User: The target is a ricin B lectin domain-containing protein from Mycena: MFSPWYILLATASSATAAALSRRITYAFSISDFQGHMLDLSDGGVENYTPVQSFTPANTTNQQWALISSQDSRQLWEIHNVGSGTNMAHTTALLEKPGPAIHAQVVGGNQTTWWRMSCSSEGCRFSDADSNLALTAWPETAGYPSSPVKTGFKSQALCITY

The starting design is a 63-residue minibinder: MVEDLIEKYKIPEEYKEEFEKFSEKMIKELGFEDNEEDNREIFEAYVETLEFEKGPIPLFQNL

A model of the two together, with the target as the first chain:
């Protein structure tokens, strides 16, 4: 099992000198089949701020830190660099969650665990509780954004350093 | 298969070409297959994706 954050953690000690002069943040872009980036809408910091599939932009809305669980190496927090909130979904944030199929992927103030599985095609994410997949839907009519949802069909996403 | 979905879900003429392209991507890129569950999800995803940008579209509210 290969973990990009495990590798970054293993190499973080070599960057200690740069960290003494400024804060170093390891950030990734996460892109889908259409070349769009996972994007926290308008950099919102509130729970339920939509995560969208959006055209590439040079913003921290599209920068994510992948932080592995101390208790399980297969579980990951997907942390938005701009907002300081985590990738979640509407069902996980509800006190009494309903069905998780087609739950909107959103920013949230609490940890939501994602199971990450990587191959030569990219990395697939699924909600650790429901096993529903993180999926970006196709755009329509040339609009720059489309929904990111939980669903039955998994999608390989490209993680770019 | 996509022509069958257009008829089944009564896709209005102005949306047919876009729905075809959307459905082809759902099938080709996301692995949707020709079964009732996947077909319904393709239609629902299309409507939700349109409304993500445009807000509620009354024409689809009757389906």
């Amino acid at each position: 099992m290969f973990s990009p954050w495990y590798i970054l953690l293993a190499t973080a000690s070599s960057a200690t000198a740069a960290a003494l002069s400024r804060r170093i943040t390891y950030a990734f872009s996460i892109s889908d089949f259409q070349g769009h980036m996972l994007d926290l809408s308008d950099g919102g910091v509130e729970n339920y701020t939509p995560v969208q599939s959006f055209t590439p932009a040079n913003t921290t809305n599209q920068q994510w830190a992948l932080i592995s669980s101390q208790d399980s190496r297969q579980l990951w927090e997907i942390h938005n660099v701009g907002s300081g909130t985590n990738m979640a979904h509407t069902t996980a944030l509800l006190e009494k969650p309903g069905p998780a199929i087609h739950a909107q992927v959103v920013g949230g103030n609490q940890t939501t665990w994602w199971r990450m599985s990587c191959s030569s095609e990219g990395c697939r994410f699924s909600d650790a509780d429901s096993n529903l997949a993180l999926t970006a839907w196709p755009e329509t009519a040339g609009y720059p954004s489309s929904p990111v949802k939980t669903g039955f069909k998994s999608q390989a996403l490209c993680i770019t350093y | 298969m996509v022509e069958d979905l257009i008829e089944k879900y009564k896709i209005p003429e102005e949306y047919k070409e876009e729905f075809e392209k959307f459905s082809e991507k759902m099938i080709k890129e996301l692995g949707f297959e020709d079964n009732e569950e996947d077909n319904r999800e393709i239609f629902e995803a299309y409507v939700e994706t349109l409304e993500f940008e445009k807000g509620p579209i009354p024409l689809f509210q009757n389906l």

How does it sit?

Reply: All structures and binding effects here are inferred by computation, not observed. The binder's second helix lies along the target's Phe33 and Pro138 to Ala141. Its third helix crosses the target's Trp137 and Tyr143 to Pro147, with binder Asp38 and Glu48 forming salt bridges to target Lys153 and Lys149.

User: With this binder as the template, what about glutamate 29 to lysine and alanine 45 to glycine?

Reply: The modelled interface deteriorates sharply, leaving no reliable placement. Glu29 rests against the target's Phe33, and Ala45 against its Trp137. Glycine removes a contacting methyl group and may loosen the helix.

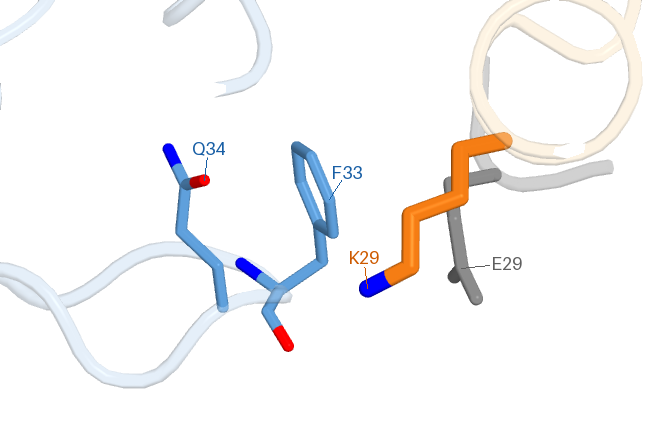
Glutamate 29 to lysine, overlaid on the template pose near target Phe33, with the old side chain gray, the new orange and target residues blue. In every panel, a dashed line is a polar contact in that particular model; some don't hold up in repeat predictions, and the text doesn't count them.

User: Phenylalanine 22 to tyrosine and threonine 49 to asparagine?

Reply: Computed binding drops steeply, and the pose becomes uncertain. The original residues cover the target's Pro138, Thr140 and Pro147, a patch that may disfavor added polarity.

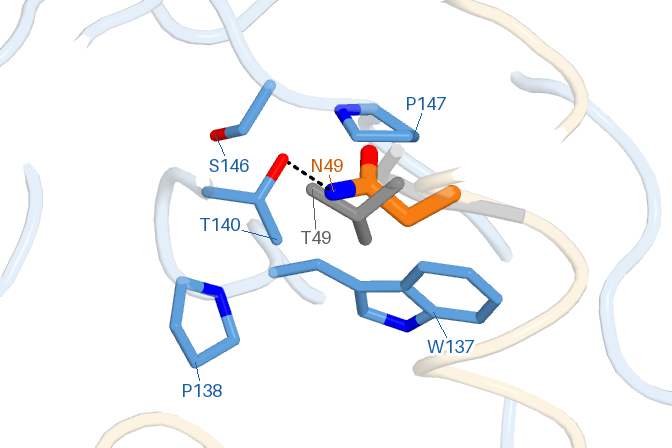
Threonine 49 to asparagine, near target Thr140 and Pro147.

User: Leucine 30 to phenylalanine, phenylalanine 52 to aspartate, lysine 54 to proline and proline 56 to lysine?

Reply: These are expected to hurt badly, and no dependable pose emerges. Aspartate puts charge where a ring meets the target's Pro147, while proline could distort the helix beside its Tyr143.

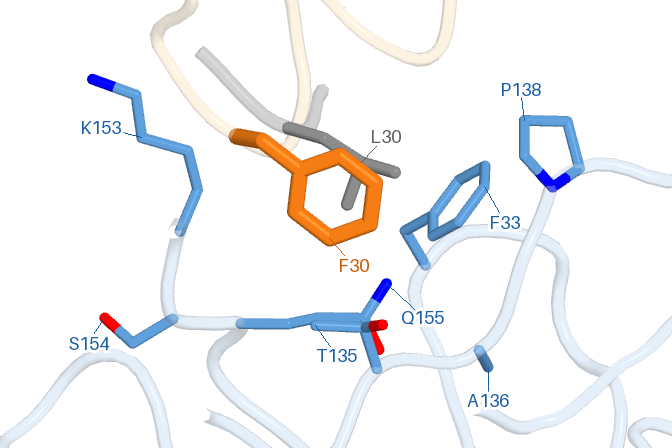
Leucine 30 to phenylalanine, near target Phe33, Thr135 and Gln155.

User: Glutamate 18 to tyrosine, alanine 45 to isoleucine, leucine 50 to isoleucine and phenylalanine 52 to leucine?

Reply: This variant greatly underperforms in silico, with no clear docking. Isoleucine may crowd the target's Trp137, and leucine lacks Phe52's flat face against target Pro147.

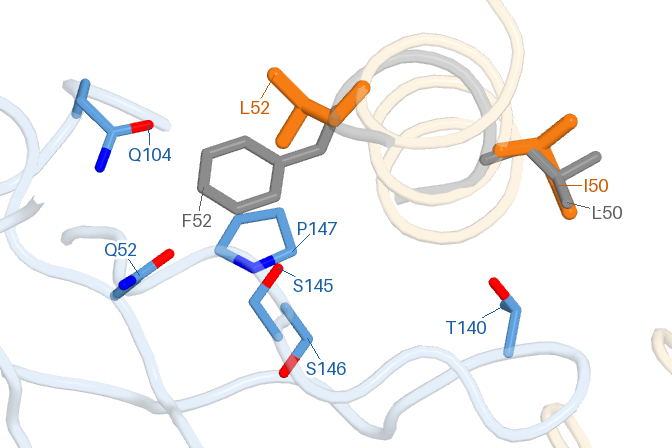
Phenylalanine 52 to leucine and leucine 50 to isoleucine, overlaid on the template pose near target Pro147 and Thr140.

User: Glutamate 29 to serine, phenylalanine 32 to lysine, tyrosine 46 to asparagine and lysine 54 to tyrosine?

Reply: It is predicted to bind far worse, without a settled position. The rings touching the target's Lys153 and Thr140 are removed, and a lysine near Lys153 could be repelled.

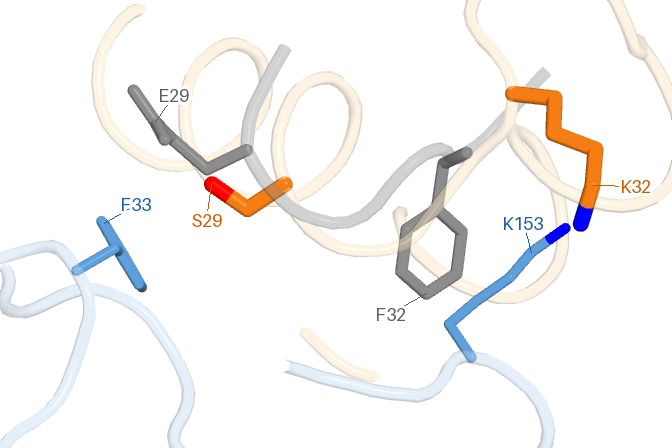
Glutamate 29 to serine and phenylalanine 32 to lysine, overlaid on the template pose near target Phe33 and Lys153.

User: Glutamate 29 to tyrosine, glycine 31 to glutamine, aspartate 38 to glutamate and glutamate 48 to proline?

Reply: Computed binding goes down heavily, and the placement is unresolved. Proline cannot keep Glu48's salt bridge to the target's Lys149 and may kink the helix.

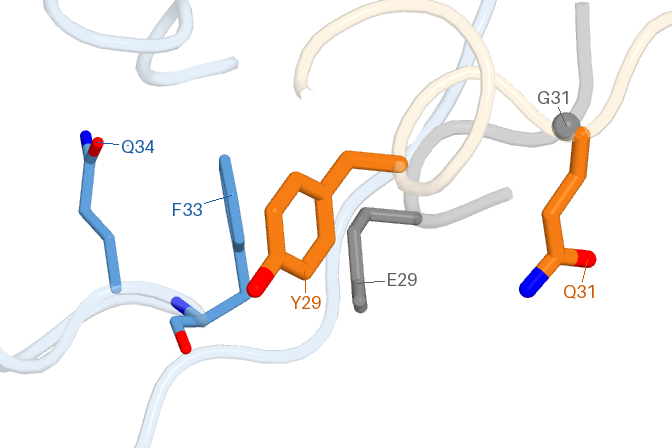
Glutamate 29 to tyrosine and glycine 31 to glutamine, overlaid on the template pose near target Phe33.

User: Glutamate 18 to isoleucine, glutamate 29 to glutamine, alanine 45 to leucine and glutamate 53 to threonine?

Reply: The modelled interface deteriorates severely, with no trustworthy pose. The original residues touch the target's Ala141, Phe33, Trp137 and Tyr143 respectively, so blame is hard to assign.

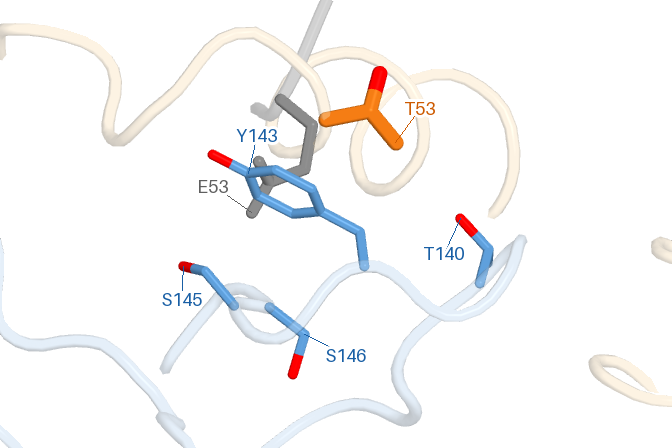
Glutamate 53 to threonine, near target Tyr143 and Ser145.

User: Alanine 45 to leucine and glutamate 53 to leucine?

Reply: The pair is predicted to bind much worse and cannot be placed reliably. Leucine cannot make Glu53's hydrogen bond to the target's Ser145, but crowding at position 45, against target Trp137, is the recurring suspect.

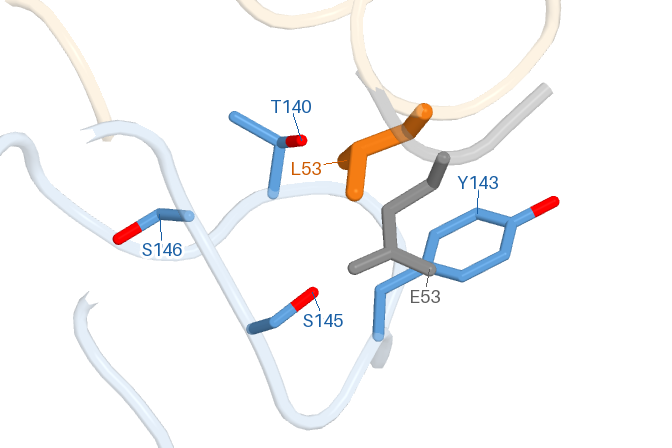
Glutamate 53 to leucine, near target Tyr143 and Ser145.

User: Glutamate 41 to lysine and glutamate 53 to lysine?

Reply: Both together are expected to hurt greatly, leaving the docking uncertain. The glutamates hydrogen-bond to the target's His102 and Ser145, and reversing their charges may be unfavorable at a site bearing its own lysines.

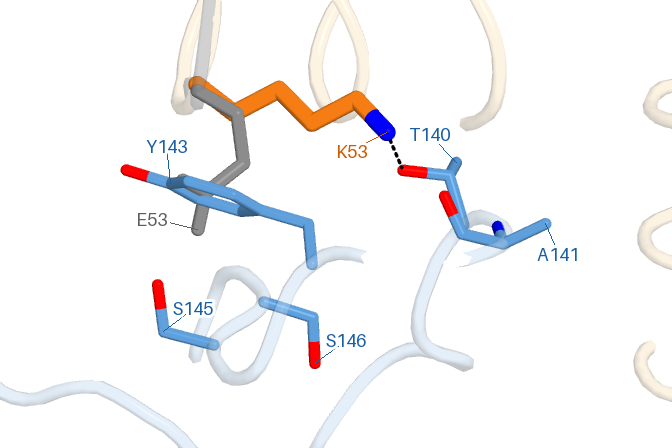
Glutamate 53 to lysine, near target Tyr143 and Ser145.

User: Glutamate 18 to methionine, phenylalanine 22 to histidine, glutamate 44 to aspartate and phenylalanine 52 to tyrosine?

Reply: This underperforms in silico. His22 gains a hydrogen bond to the target's Pro138 backbone, and Tyr52 one to target Gln52. However, Met18 and His22 lose target Thr140, and Met18 drops the bond to target Ala141's backbone. The new bonds apparently do not compensate.

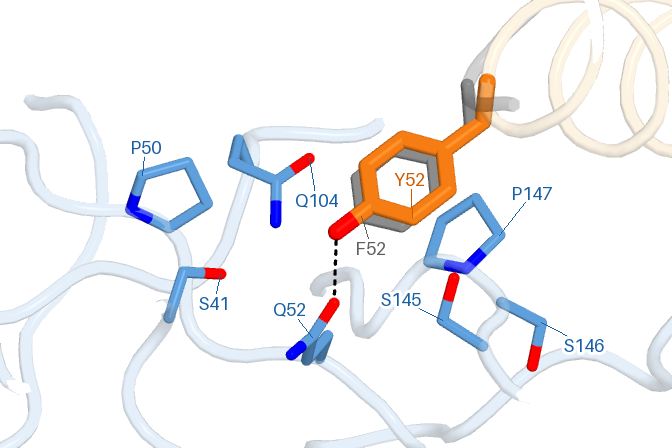
Phenylalanine 52 to tyrosine, near target Gln52 and Pro147.

User: Phenylalanine 22 to tyrosine and lysine 25 to tyrosine?

Reply: Computed binding goes down. Both tyrosines still meet the target's Pro138, and binder Thr49 gains target Glu139, but position 22 loses target Thr140. A polar group there may fit poorly.

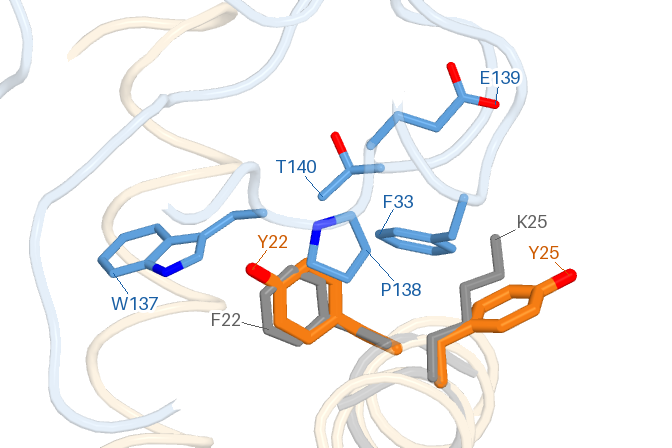
Phenylalanine 22 and lysine 25 to tyrosine, near target Pro138 and Thr140.

User: Glutamate 18 to lysine and threonine 49 to phenylalanine?

Reply: The variant is predicted to bind far worse, with no convincing pose. Thr49 nestles against the target's Thr140 and Pro147, where a ring may not fit. The charge reversal beside target Ala141 could also contribute.

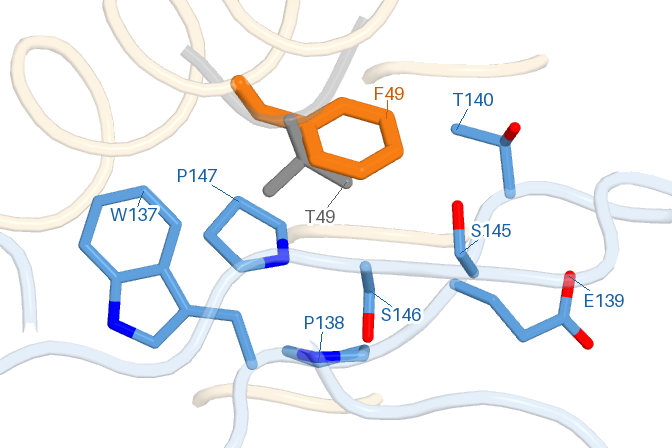
Threonine 49 to phenylalanine, near target Thr140 and Pro147.

User: Glutamate 20 to lysine and glutamate 53 to valine?

Reply: The modelled interface improves, and this becomes the template. Val53 gives up the hydrogen bond to the target's Ser145 but stays against its Tyr143, plausibly a good partner for a compact nonpolar group. Position 20 has no consistent target contact, though its contribution cannot be excluded.

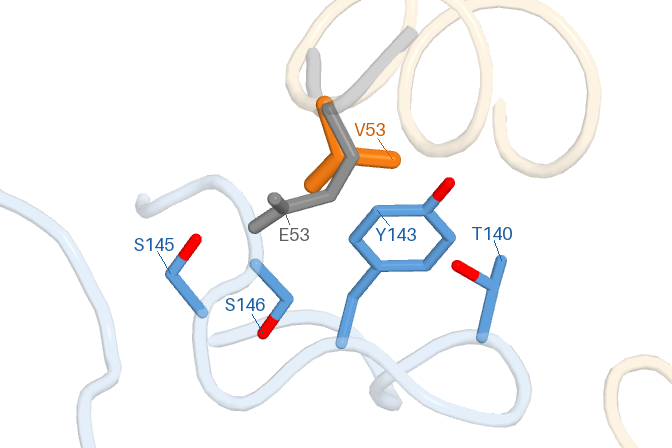
Glutamate 53 to valine, near target Tyr143 and Ser145.

User: Phenylalanine 32 to lysine and glutamate 48 to tyrosine?

Reply: Computed binding falls far below the new template's. Tyr48 keeps the target's Trp137, reaches its Pro147 and hydrogen-bonds to its Gln104, but sacrifices the Lys149 salt bridge and a hydrogen bond to His102. Lys32 only grazes target Lys153, and binder Leu30 loses target Phe33. Both mutations make the binder more positive beside target lysines, a likely cost.

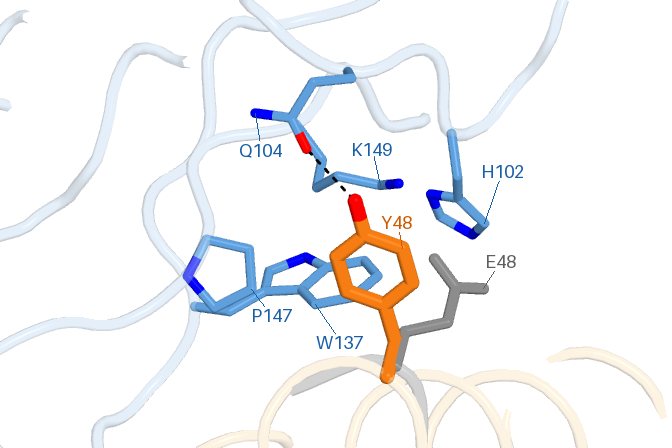
Glutamate 48 to tyrosine, near target Gln104, Trp137 and Lys149.

User: Tyrosine 9 to phenylalanine, glutamate 18 to leucine, phenylalanine 32 to tyrosine and asparagine 35 to threonine?

Reply: This outperforms the template in silico and replaces it, keeping Lys20 and Val53. Tyr32 preserves a ring against the target's Lys153. Leu18 touches target Ala141 without the former hydrogen bond, and both it and Thr49 lose target Thr140. Positions 9 and 35 make no lasting target contact. The contacts do not explain the gain.

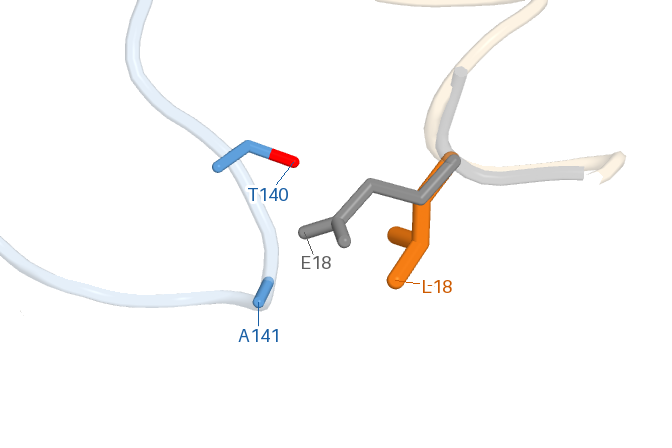
Glutamate 18 to leucine, near target Thr140 and Ala141.

User: Leucine 18 to phenylalanine, glutamate 29 to proline, glutamate 41 to isoleucine and phenylalanine 52 to tyrosine?

Reply: The modelled interface deteriorates drastically, and the pose is undetermined. Proline may disrupt the helix beside the target's Phe33, and isoleucine removes a polar partner for its His102.

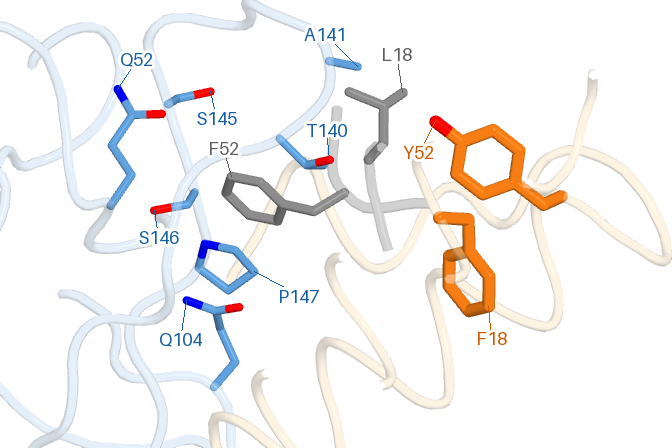
Phenylalanine 52 to tyrosine and leucine 18 to phenylalanine, overlaid on the template pose near target Gln52 and Ala141.

User: Glycine 31 to tryptophan and alanine 45 to tyrosine?

Reply: These are expected to hurt severely, yielding no firm placement. Large rings replace tiny residues beside the target's Lys153 and Trp137, probably overfilling the space.

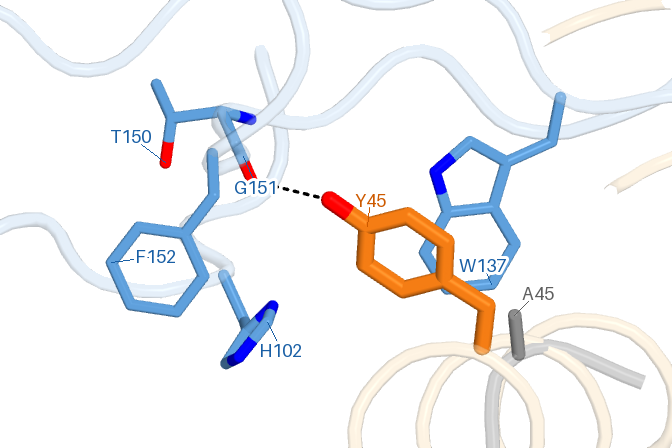
Alanine 45 to tyrosine, near target His102 and Trp137.

User: Serine 23 to alanine and tyrosine 46 to phenylalanine?

Reply: Computed binding is essentially unchanged, so the template stays. Position 23 remains off the interface. Phe46 only brushes the target's Thr140, which Thr49 regains, while Lys25 loses target Phe33 and Leu30 loses target Thr135. Tyr46's hydroxyl seems dispensable.

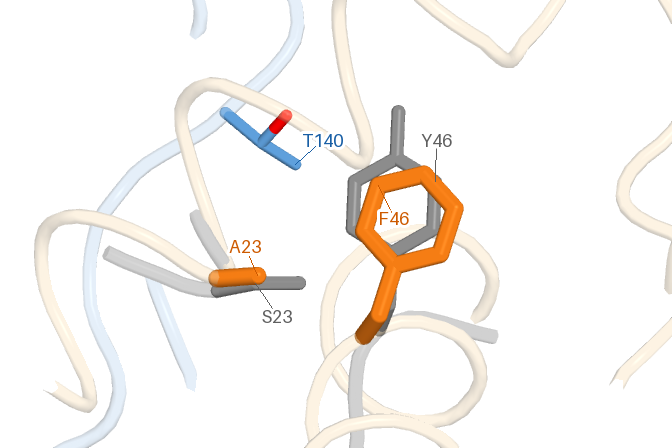
Tyrosine 46 to phenylalanine and serine 23 to alanine, with target Thr140.

User: Glutamate 29 to valine, leucine 30 to glutamine, alanine 45 to tyrosine and tyrosine 46 to serine?

Reply: It is predicted to bind much worse, with no credible pose. Glutamine brings polarity to Leu30's contact with the target's Phe33, serine removes the ring over its Thr140, and tyrosine may again crowd its Trp137.

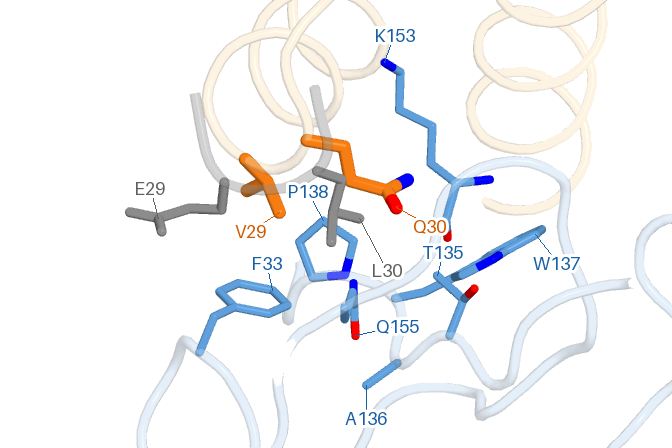
Leucine 30 to glutamine and glutamate 29 to valine, near target Phe33 and Thr135.

User: Which design is best overall, and what does this target want?

Reply: The best carries Phe9, Leu18, Lys20, Tyr32, Thr35 and Val53: MVEDLIEKFKIPEEYKELFKKFSEKMIKELGYEDTEEDNREIFEAYVETLEFVKGPIPLFQNL

It is predicted to bind far better than the start, with a confidently modelled interface.

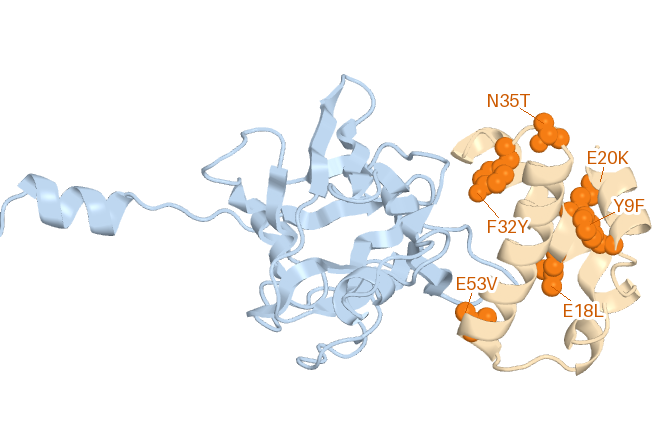
The final complex, with the target pale blue, the binder pale orange and changed side chains as orange spheres.

The predictions favor a largely nonpolar binder face: Phe22 and Met26 on the target's Pro138, Leu30 on its Phe33, Phe52 on its Pro147, Val53 on its Tyr143 and Leu18 on its Ala141. They favor small Ala45 against target Trp137, compact Thr49 against target Pro147, and aromatic rings at binder positions 32 and 46. Acidic Asp38 and Glu48 complement the target's lysines, and Glu29 and Glu41 appear worth keeping beside its Phe33 and His102.

They disfavor bulk at 45 or 49, polar rings at 22 or 52, lysine at 32, and proline within the contacting helices. Every trial combines mutations, so these preferences remain inferences about each position.